Client: The site on tRNA(adenine(34)) deaminase from Hymenobacter fodinae mixes aromatic and aliphatic side chains with glutamines and charged groups. How does a 69-residue minibinder cover the greasy parts while accommodating the polar ones?

The target sequence is: MLHKQRQRYAKPAAKRSYDRVLSLVLPLMQPLGQNLRACPNNRRLGVLRPVNALALRRCLTCPLMPDLSTDAFFLAQCQQLGAQAAEQGESPVGAMVVRAGRVLAAATEATQSMHTITAHAELLALQAAREVLGHPNLSDCTLYSTHEPCVMCAYAIRYHGIGRVVYEQGSPYLGGASASGPILTTTQVPPHWAPPPTVKQWPSADEAAPTSAGQA

The starting binder is: MLSQRIIDALREQFGDVEIVSAVRLEMKSEDWYILEVLTEDGYIYAVNVNEDGDVEVMARRPAIEEDLQ

The two are predicted to dock like this:
Amino acid sequence: MLHKQRQRYAKPAAKRSYDRVLSLVLPLMQPLGQNLRACPNNRRLGVLRPVNALALRRCLTCPLMPDLSTDAFFLAQCQQLGAQAAEQGESPVGAMVVRAGRVLAAATEATQSMHTITAHAELLALQAAREVLGHPNLSDCTLYSTHEPCVMCAYAIRYHGIGRVVYEQGSPYLGGASASGPILTTTQVPPHWAPPPTVKQWPSADEAAPTSAGQA
Amino acid sequence: MLSQRIIDALREQFGDVEIVSAVRLEMKSEDWYILEVLTEDGYIYAVNVNEDGDVEVMARRPAIEEDLQ
Repeated sequence: MLHKQRQRYAKPAAKRSYDRVLSLVLPLMQPLGQNLRACPNNRRLGVLRPVNALALRRCLTCPLMPDLSTDAFFLAQCQQLGAQAAEQGESPVGAMVVRAGRVLAAATEATQSMHTITAHAELLALQAAREVLGHPNLSDCTLYSTHEPCVMCAYAIRYHGIGRVVYEQGSPYLGGASASGPILTTTQVPPHWAPPPTVKQWPSADEAAPTSAGQA
Repeated sequence: MLSQRIIDALREQFGDVEIVSAVRLEMKSEDWYILEVLTEDGYIYAVNVNEDGDVEVMARRPAIEEDLQ
């Protein structure tokens, strides 16, 4: 059950100083439940915007918020990151590195703001995840991206030894999974490299189609 | 590390929550945090917050046993 008080301190999820932000035991009620702000572009973010405190409580338990599978859950976050990147004049790409169900690092496309063509969301997320873990092996991690990693990012994914890649939108050119001689899956790598990741384009056939389990 | 403004905004939105994951996202114009919060109704919500206390709910999933340990 979710009533174990030890869980309130988020110890399993926090590997760094994040432990200090877990407290839920503050005695005071929140201020009046007004919206903290109205977002004029709610449609772009896909976020429900309650208009009062009662609407906020409805949003917390709102039946309109769908329950997502694990891959869909992280890809939805990547999509929101991509939308934020697009609002800042970048390509709409978001990426995350996840380990044991927890986000280690996330990034948006930043080629314009960093003035470098290598500032892809995937590369930035991999670099940050490496820094968080403090060692080179990401074999127990999943990379999520809104888009198929390009050949450049695919090389970095392989070098870091990422165990699993999940992306949503395929690339028409230079895709790490779809191009001739795909870098994400090739075995033509130095023998000390980790095995290639498993690669999934979301949604899979099972996720995209309703099951025909008995109703038809 | 999260400001009191963010903590207050989370409580206003969700009531009592446990933050089970937090990642800082450095953006060009402002800092955002990607948080995963465990709510009393048994969900993990993925939220995006900035230093002004703006909360955007991105997704949710049912909590699993790993989230409770």

Consultant: It starts by laying its strands against the site, and each variant is compared with the best design so far, the baseline. Nothing here is measured; all structures and effects on binding are predictions.

Client: Suppose I claim that Leu68 to His makes a better binder. Do you agree?

Consultant: I disagree; it is predicted to be about equal. Neither side chain at this binder loop position keeps steady contact with the target. The binder adopts a different pose without benefit, so Leu68 stays.

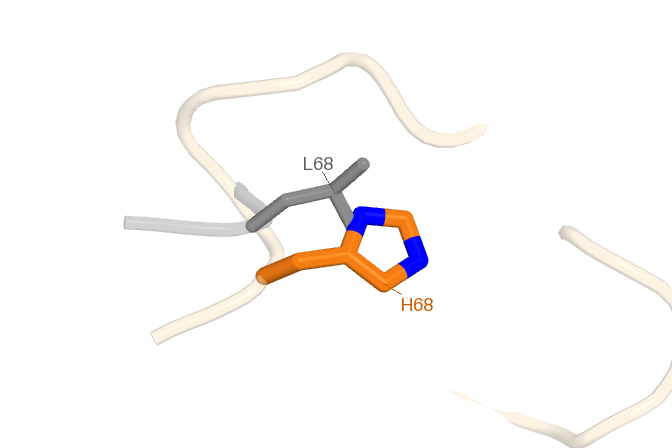
Leu68 to His, with the old side chain gray and the new one orange; target residues, blue in other close-ups, are too distant to draw. Only one of the repeated predictions is pictured each time, with dashes for its possible hydrogen bonds; the text goes by what most predictions agree on, which may be fewer bonds.

Client: Following Gln13 to Glu, how does the binder compare?

Consultant: It is predicted to bind comparably. This position in the binder's helix has no steady partner before or after. The pose shifts and binder Tyr43 gains a hydrogen bond to target Asp67, but the baseline stands.

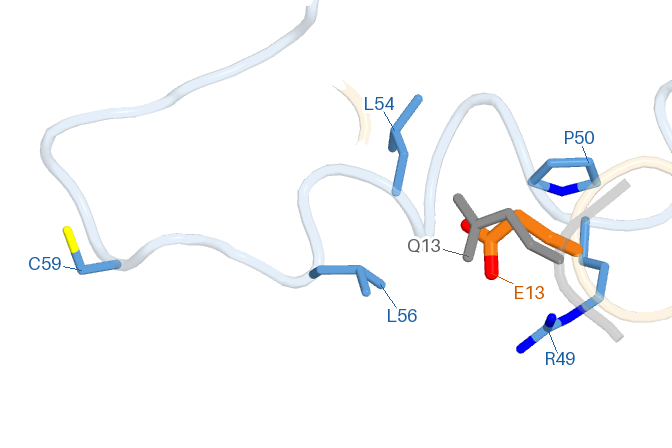
Gln13 to Glu, with target Arg49, Pro50, Leu54, Leu56 and Cys59.

Client: Does Glu56 to Asp make the binder stickier?

Consultant: Yes, stickier in the prediction, and Asp56 is carried forward. Glu56, on the fourth strand, only grazes target Gln80, and the shorter aspartate has no lasting contact. The pose shifts, so trimming the side chain may let the sheet settle better, though no new contact at this position explains the gain.

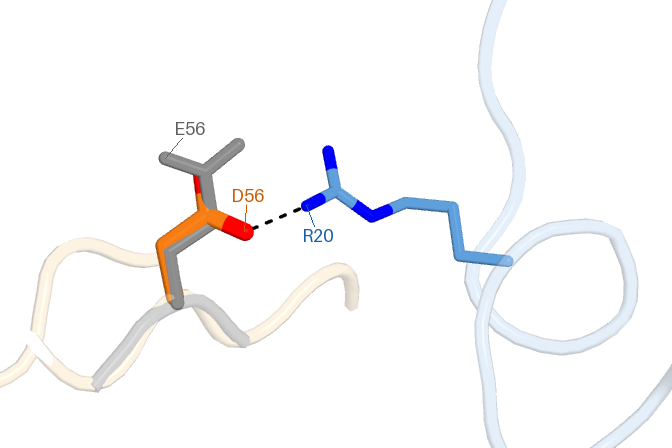
Glu56 to Asp, with target Arg20.

Client: How should Arg24 to Gln with Glu30 to Asp rank?

Consultant: Far below the baseline in predicted binding. Arg24, on the first strand, brushes target Ala106, while Glu30, in a loop, has no steady partner. The variant cannot be placed reliably on the target, so its contacts offer no explanation and neither substitution can be singled out.

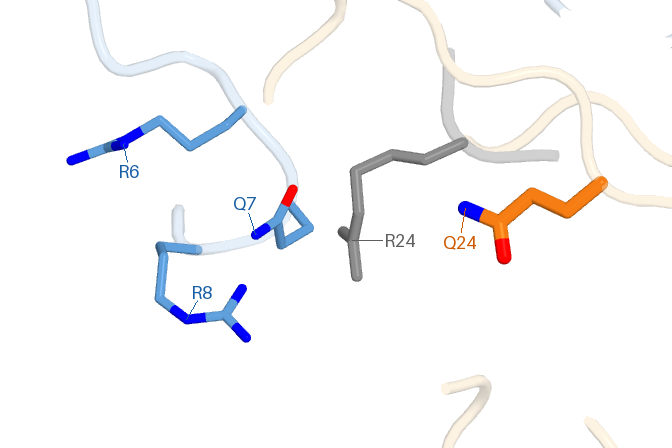
Arg24 to Gln, laid onto the earlier pose, with target Arg6, Gln7 and Arg8.

Client: Does the variant with Asp31 to Glu and Val57 to Ala retain less affinity?

Consultant: Yes, it is expected to retain far less. Binder position 31, on the second strand, stays free either way. Val57, on the fourth, rests against target Met65, which alanine scarcely reaches, and the shifted pose separates binder Leu25 from target Thr108. Lost nonpolar packing is a plausible cause, although the substitutions are not tested apart.

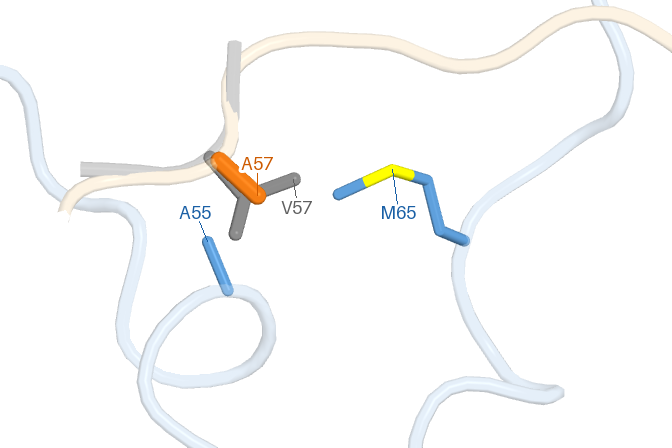
Val57 to Ala, with target Ala55 and Met65.

Client: My next claim is that Gln13 to Leu improves binding. Agree or disagree?

Consultant: Disagree; predicted binding is far worse. Glutamine just skims target Thr61, whereas leucine lies against target Leu56, Arg57 and Leu60 in a different pose. A greasy spot on the helix may favor a competing, poorer arrangement, so added contact need not mean improvement.

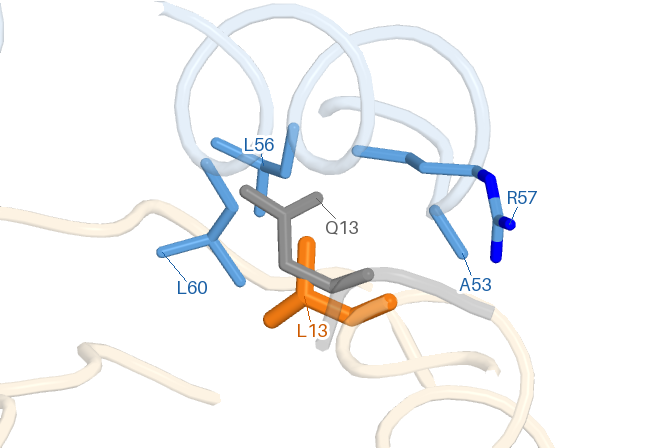
Gln13 to Leu, with target Ala53, Leu56, Arg57 and Leu60.

Client: After Glu12 to Ile and Asn50 to Tyr, how does binding compare?

Consultant: It is computed to be worse than the baseline's. Neither binder position, 12 on the helix or 50 on the third strand, holds a steady contact before or after. The pose changes, but local contacts do not explain the loss.

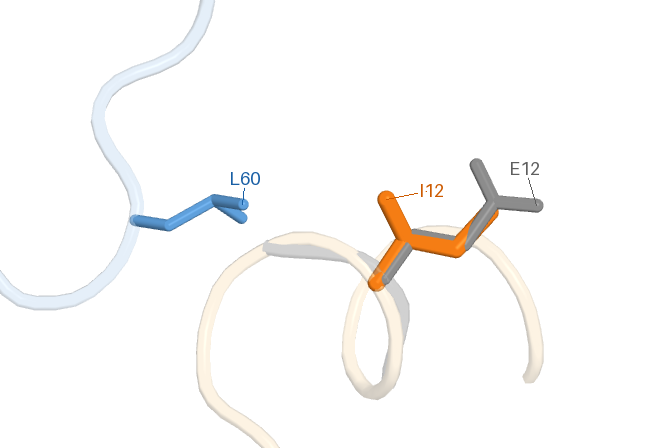
Glu12 to Ile, with target Leu60.

Client: Is the binder stickier with Gln13 to Met?

Consultant: No, it is modelled as far less sticky. A glancing contact with target Thr61 gives way to one with target Arg57, again in another pose. With leucine also costly and glutamate tolerated earlier, I infer that this position does best staying polar.

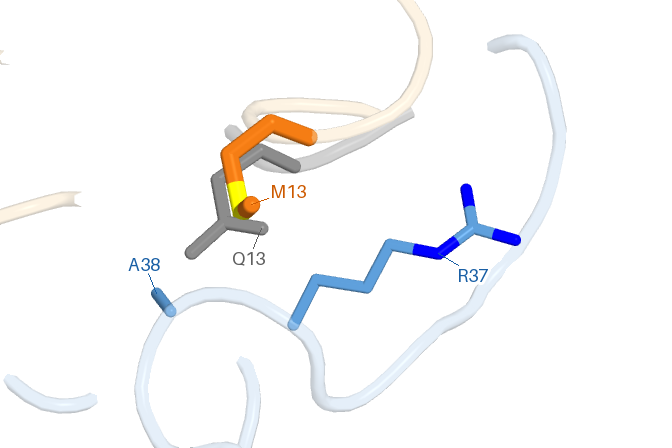
Gln13 to Met, with target Arg37 and Ala38.

Client: Where does Asp54 to Glu rank?

Consultant: Far below the baseline, by prediction. This fourth-strand residue keeps its charge and gains only a methylene, and neither form engages the target steadily. The binder sits differently, for reasons the contacts do not reveal.

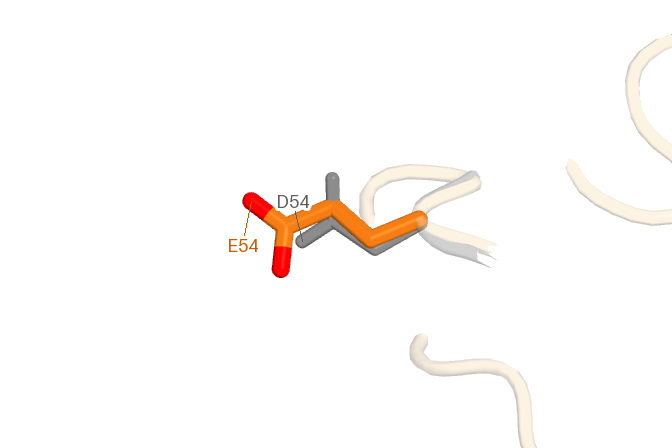
Asp54 to Glu, with no target residue near enough to draw.

Client: Does Val17 to Ile with Glu36 to Asn leave less affinity?

Consultant: No, it is predicted to hold more, and both substitutions join Asp56 in the baseline. Binder loop position 17 remains without a steady partner. On the second strand, Glu36 lies against target Phe73; asparagine keeps that contact and restores a hydrogen bond to target Gln77 that the starting design had.

As the pose shifts, binder Ser21 settles against target Val103, while binder Val23 leaves target Leu104 and binder Leu25 leaves target Ala106 and Ala107. A neutral amide may be easier to bury beside an aromatic ring than a carboxylate, but the credit belongs to the pair.

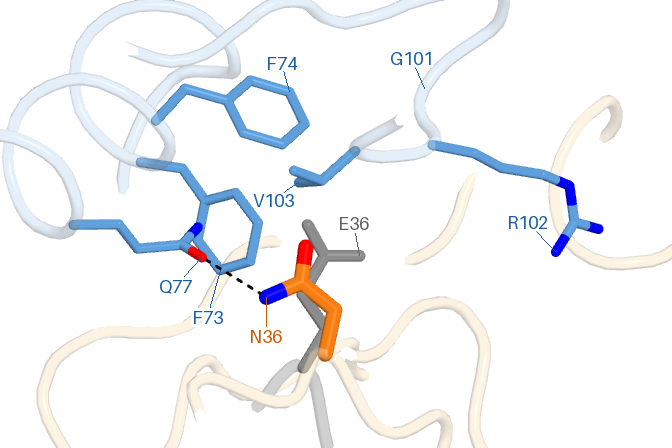
Glu36 to Asn, with target residues including Phe73, Gln77 and Val103.

Client: Say I claim that Arg61 to Phe gives a better binder. Would you agree?

Consultant: No, it is predicted to bind far worse. Arg61, on the fourth strand, spans target Thr70 and Phe73, while phenylalanine meets only Phe73 in a changed pose. A long, flexible side chain with a polar tip probably suits this spot better than a rigid ring.

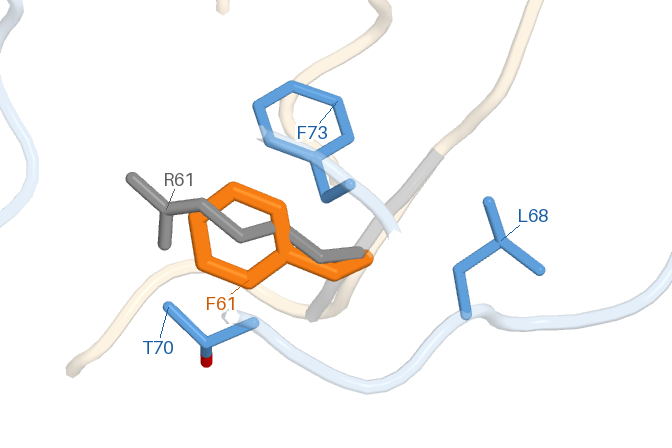
Arg61 to Phe, with target Leu68, Thr70 and Phe73.

Client: Following Arg60 to Tyr, how does the binder fare?

Consultant: Comparably, in predicted binding. Arg60, also on the fourth strand, lies along target Met65 and hydrogen-bonds to its backbone, forms a salt bridge with target Asp67, and pairs backbone to backbone with target Leu68. Tyrosine trades all that for a light touch on target Phe73. Its different pose may compensate, but Arg60 stays.

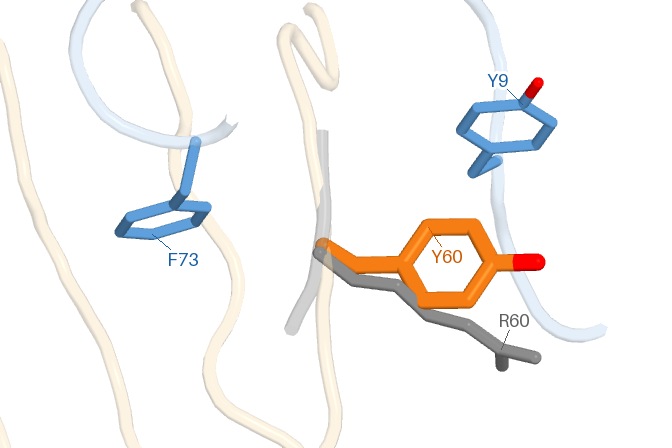
Arg60 to Tyr, with target Tyr9 and Phe73.

Client: Do Ile34 to Leu and Asp56 to Glu make it stickier?

Consultant: No, it is modelled as about equally sticky, so neither is kept. Ile34, on the second strand, nestles against target Leu81 and Met96; leucine meets target Gln77 instead as the pose shifts. The restored Glu56 grazes target Gln80 again. The pair is tolerated, though each could have an effect alone.

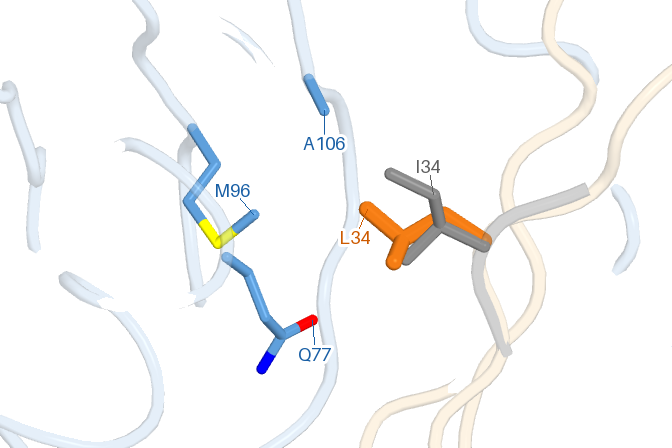
Ile34 to Leu, with target Gln77, Met96 and Ala106.

Client: How would you rank Asp54 to Arg with Ala59 to Arg?

Consultant: Far below the baseline in computed binding. Binder position 54 still lacks a partner. Ala59, on the fourth strand, sits against target Phe73, and arginine also reaches target Leu68 and Ala76. Meanwhile binder Ile34 loses target Met96, and binder Met58 loses target Gln77. The added bulk may lever the sheet aside, but position 54 has already proved sensitive and could share the blame.

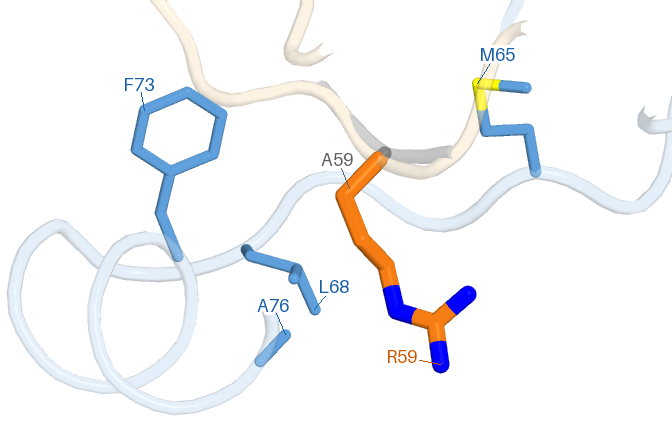
Ala59 to Arg, with target Met65, Leu68, Phe73 and Ala76.

Client: Does the Ile34 to Arg variant retain less affinity?

Consultant: Yes, far less is predicted. Arginine hydrogen-bonds to target Gln77 and Gln80 but abandons isoleucine's packing against target Leu81 and Met96. In the shifted pose, binder Leu25 also parts from target Leu81, and binder Met58 from target Gln77. Hydrogen bonds must compete with water, and these apparently cannot repay the lost hydrophobic contact.

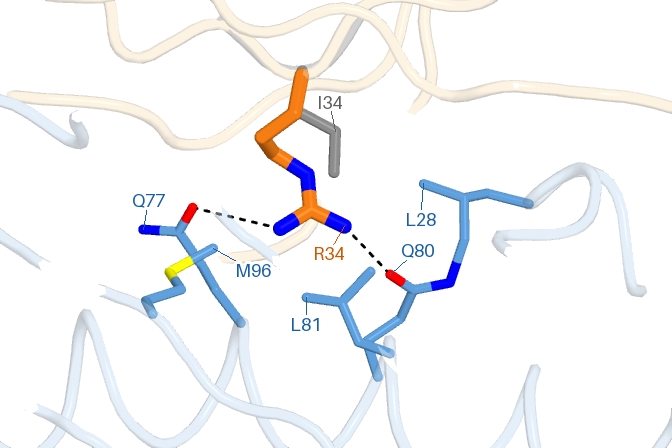
Ile34 to Arg, with target residues including Gln77, Gln80, Leu81 and Met96.

Client: Another claim: Glu30 to Phe with Asp54 to Asn binds better. Agree or disagree?

Consultant: Disagree; the prediction is about equal, and the baseline stands. The pose shifts, but neither the loop position nor the strand position makes steady contact before or after. Asparagine is close to aspartate in size, which might be why it is tolerated here when variants with longer residues at 54 fare badly.

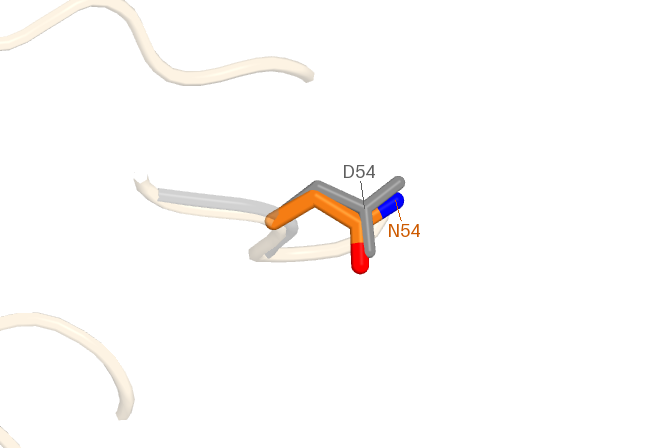
Asp54 to Asn, with no target residue within drawing range.

Client: After Arg60 to Gly, how does binding compare?

Consultant: It is predicted to be worse. Glycine preserves the backbone hydrogen bond with target Leu68 but loses the contacts with target Met65 and the salt bridge to target Asp67. Those interactions seem useful in this pose, which only shifts here, whereas tyrosine finds another. Glycine may also loosen the strand.

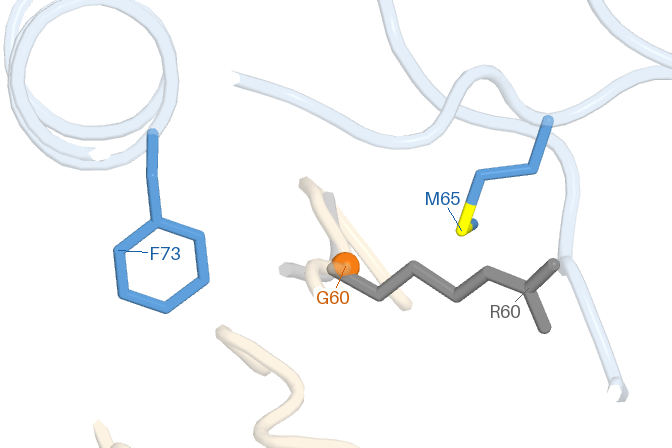
Arg60 to Gly, with target Met65 and Phe73.

Client: Do Asn36 to Glu and Ala59 to Phe make the binder stickier?

Consultant: No, it is expected to be far less sticky. Glutamate keeps asparagine's contacts with target Phe73 and Gln77. Where alanine meets only Phe73, phenylalanine also presses on target Leu68, Ala76 and Gln77, and the pose shifts. Crowding would fit the earlier arginine at 59, but the returning charge at 36 may also contribute.

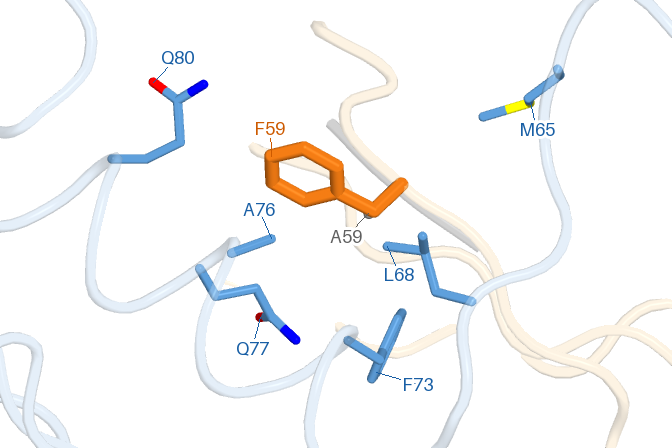
Ala59 to Phe, with target residues including Leu68, Phe73, Ala76 and Gln77.

Client: Which design comes out best overall?

Consultant: The one carrying Val17 to Ile, Glu36 to Asn and Glu56 to Asp, which is predicted to bind far better than the start.

Its sequence is: MLSQRIIDALREQFGDIEIVSAVRLEMKSEDWYILNVLTEDGYIYAVNVNEDGDVDVMARRPAIEEDLQ

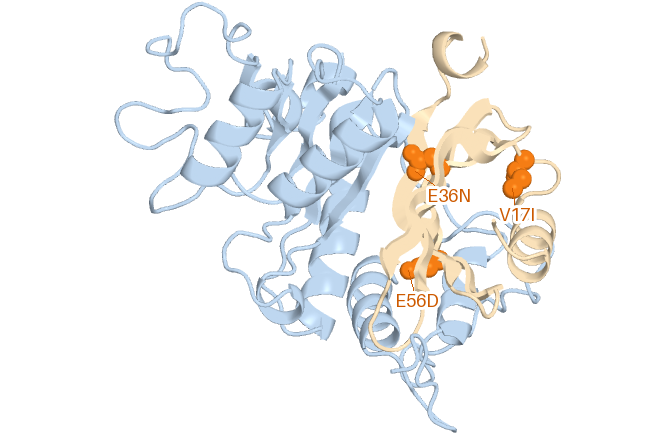
The final complex, with the target pale blue, the binder pale orange and side chains that differ from the start as orange spheres.

Client: So what does this target want from a binder?

Consultant: The predictions favor a closely fitting sheet that covers two nonpolar patches. Binder Ile34 covers target Leu81 and Met96, helped by binder Leu25 on Leu81, and seems to need an aliphatic side chain. Target Phe73 is surrounded by binder Asn36, Ile44, Ala46, Ala59 and Arg61. There the predictions prefer arginine to a ring at 61 and, on evidence from paired substitutions only, a small residue at 59 and a neutral amide at 36 that bonds to target Gln77.

Around those patches, the favored design sets binder Val57 and Arg60 against target Met65, and gives target Asp67 polar partners in binder Tyr43 and Arg60. On the first strand, binder Val20, Ser21 and Val23 lie along target Arg102 and Val103.

The predictions argue against arginine at binder position 34, glycine at 60, greasy residues at 13 and probably bulk at 59. They also favor short polar side chains at 54 and 56, although neither holds the target directly. Above all, they discourage gaining local contacts at the cost of the sheet's existing packing.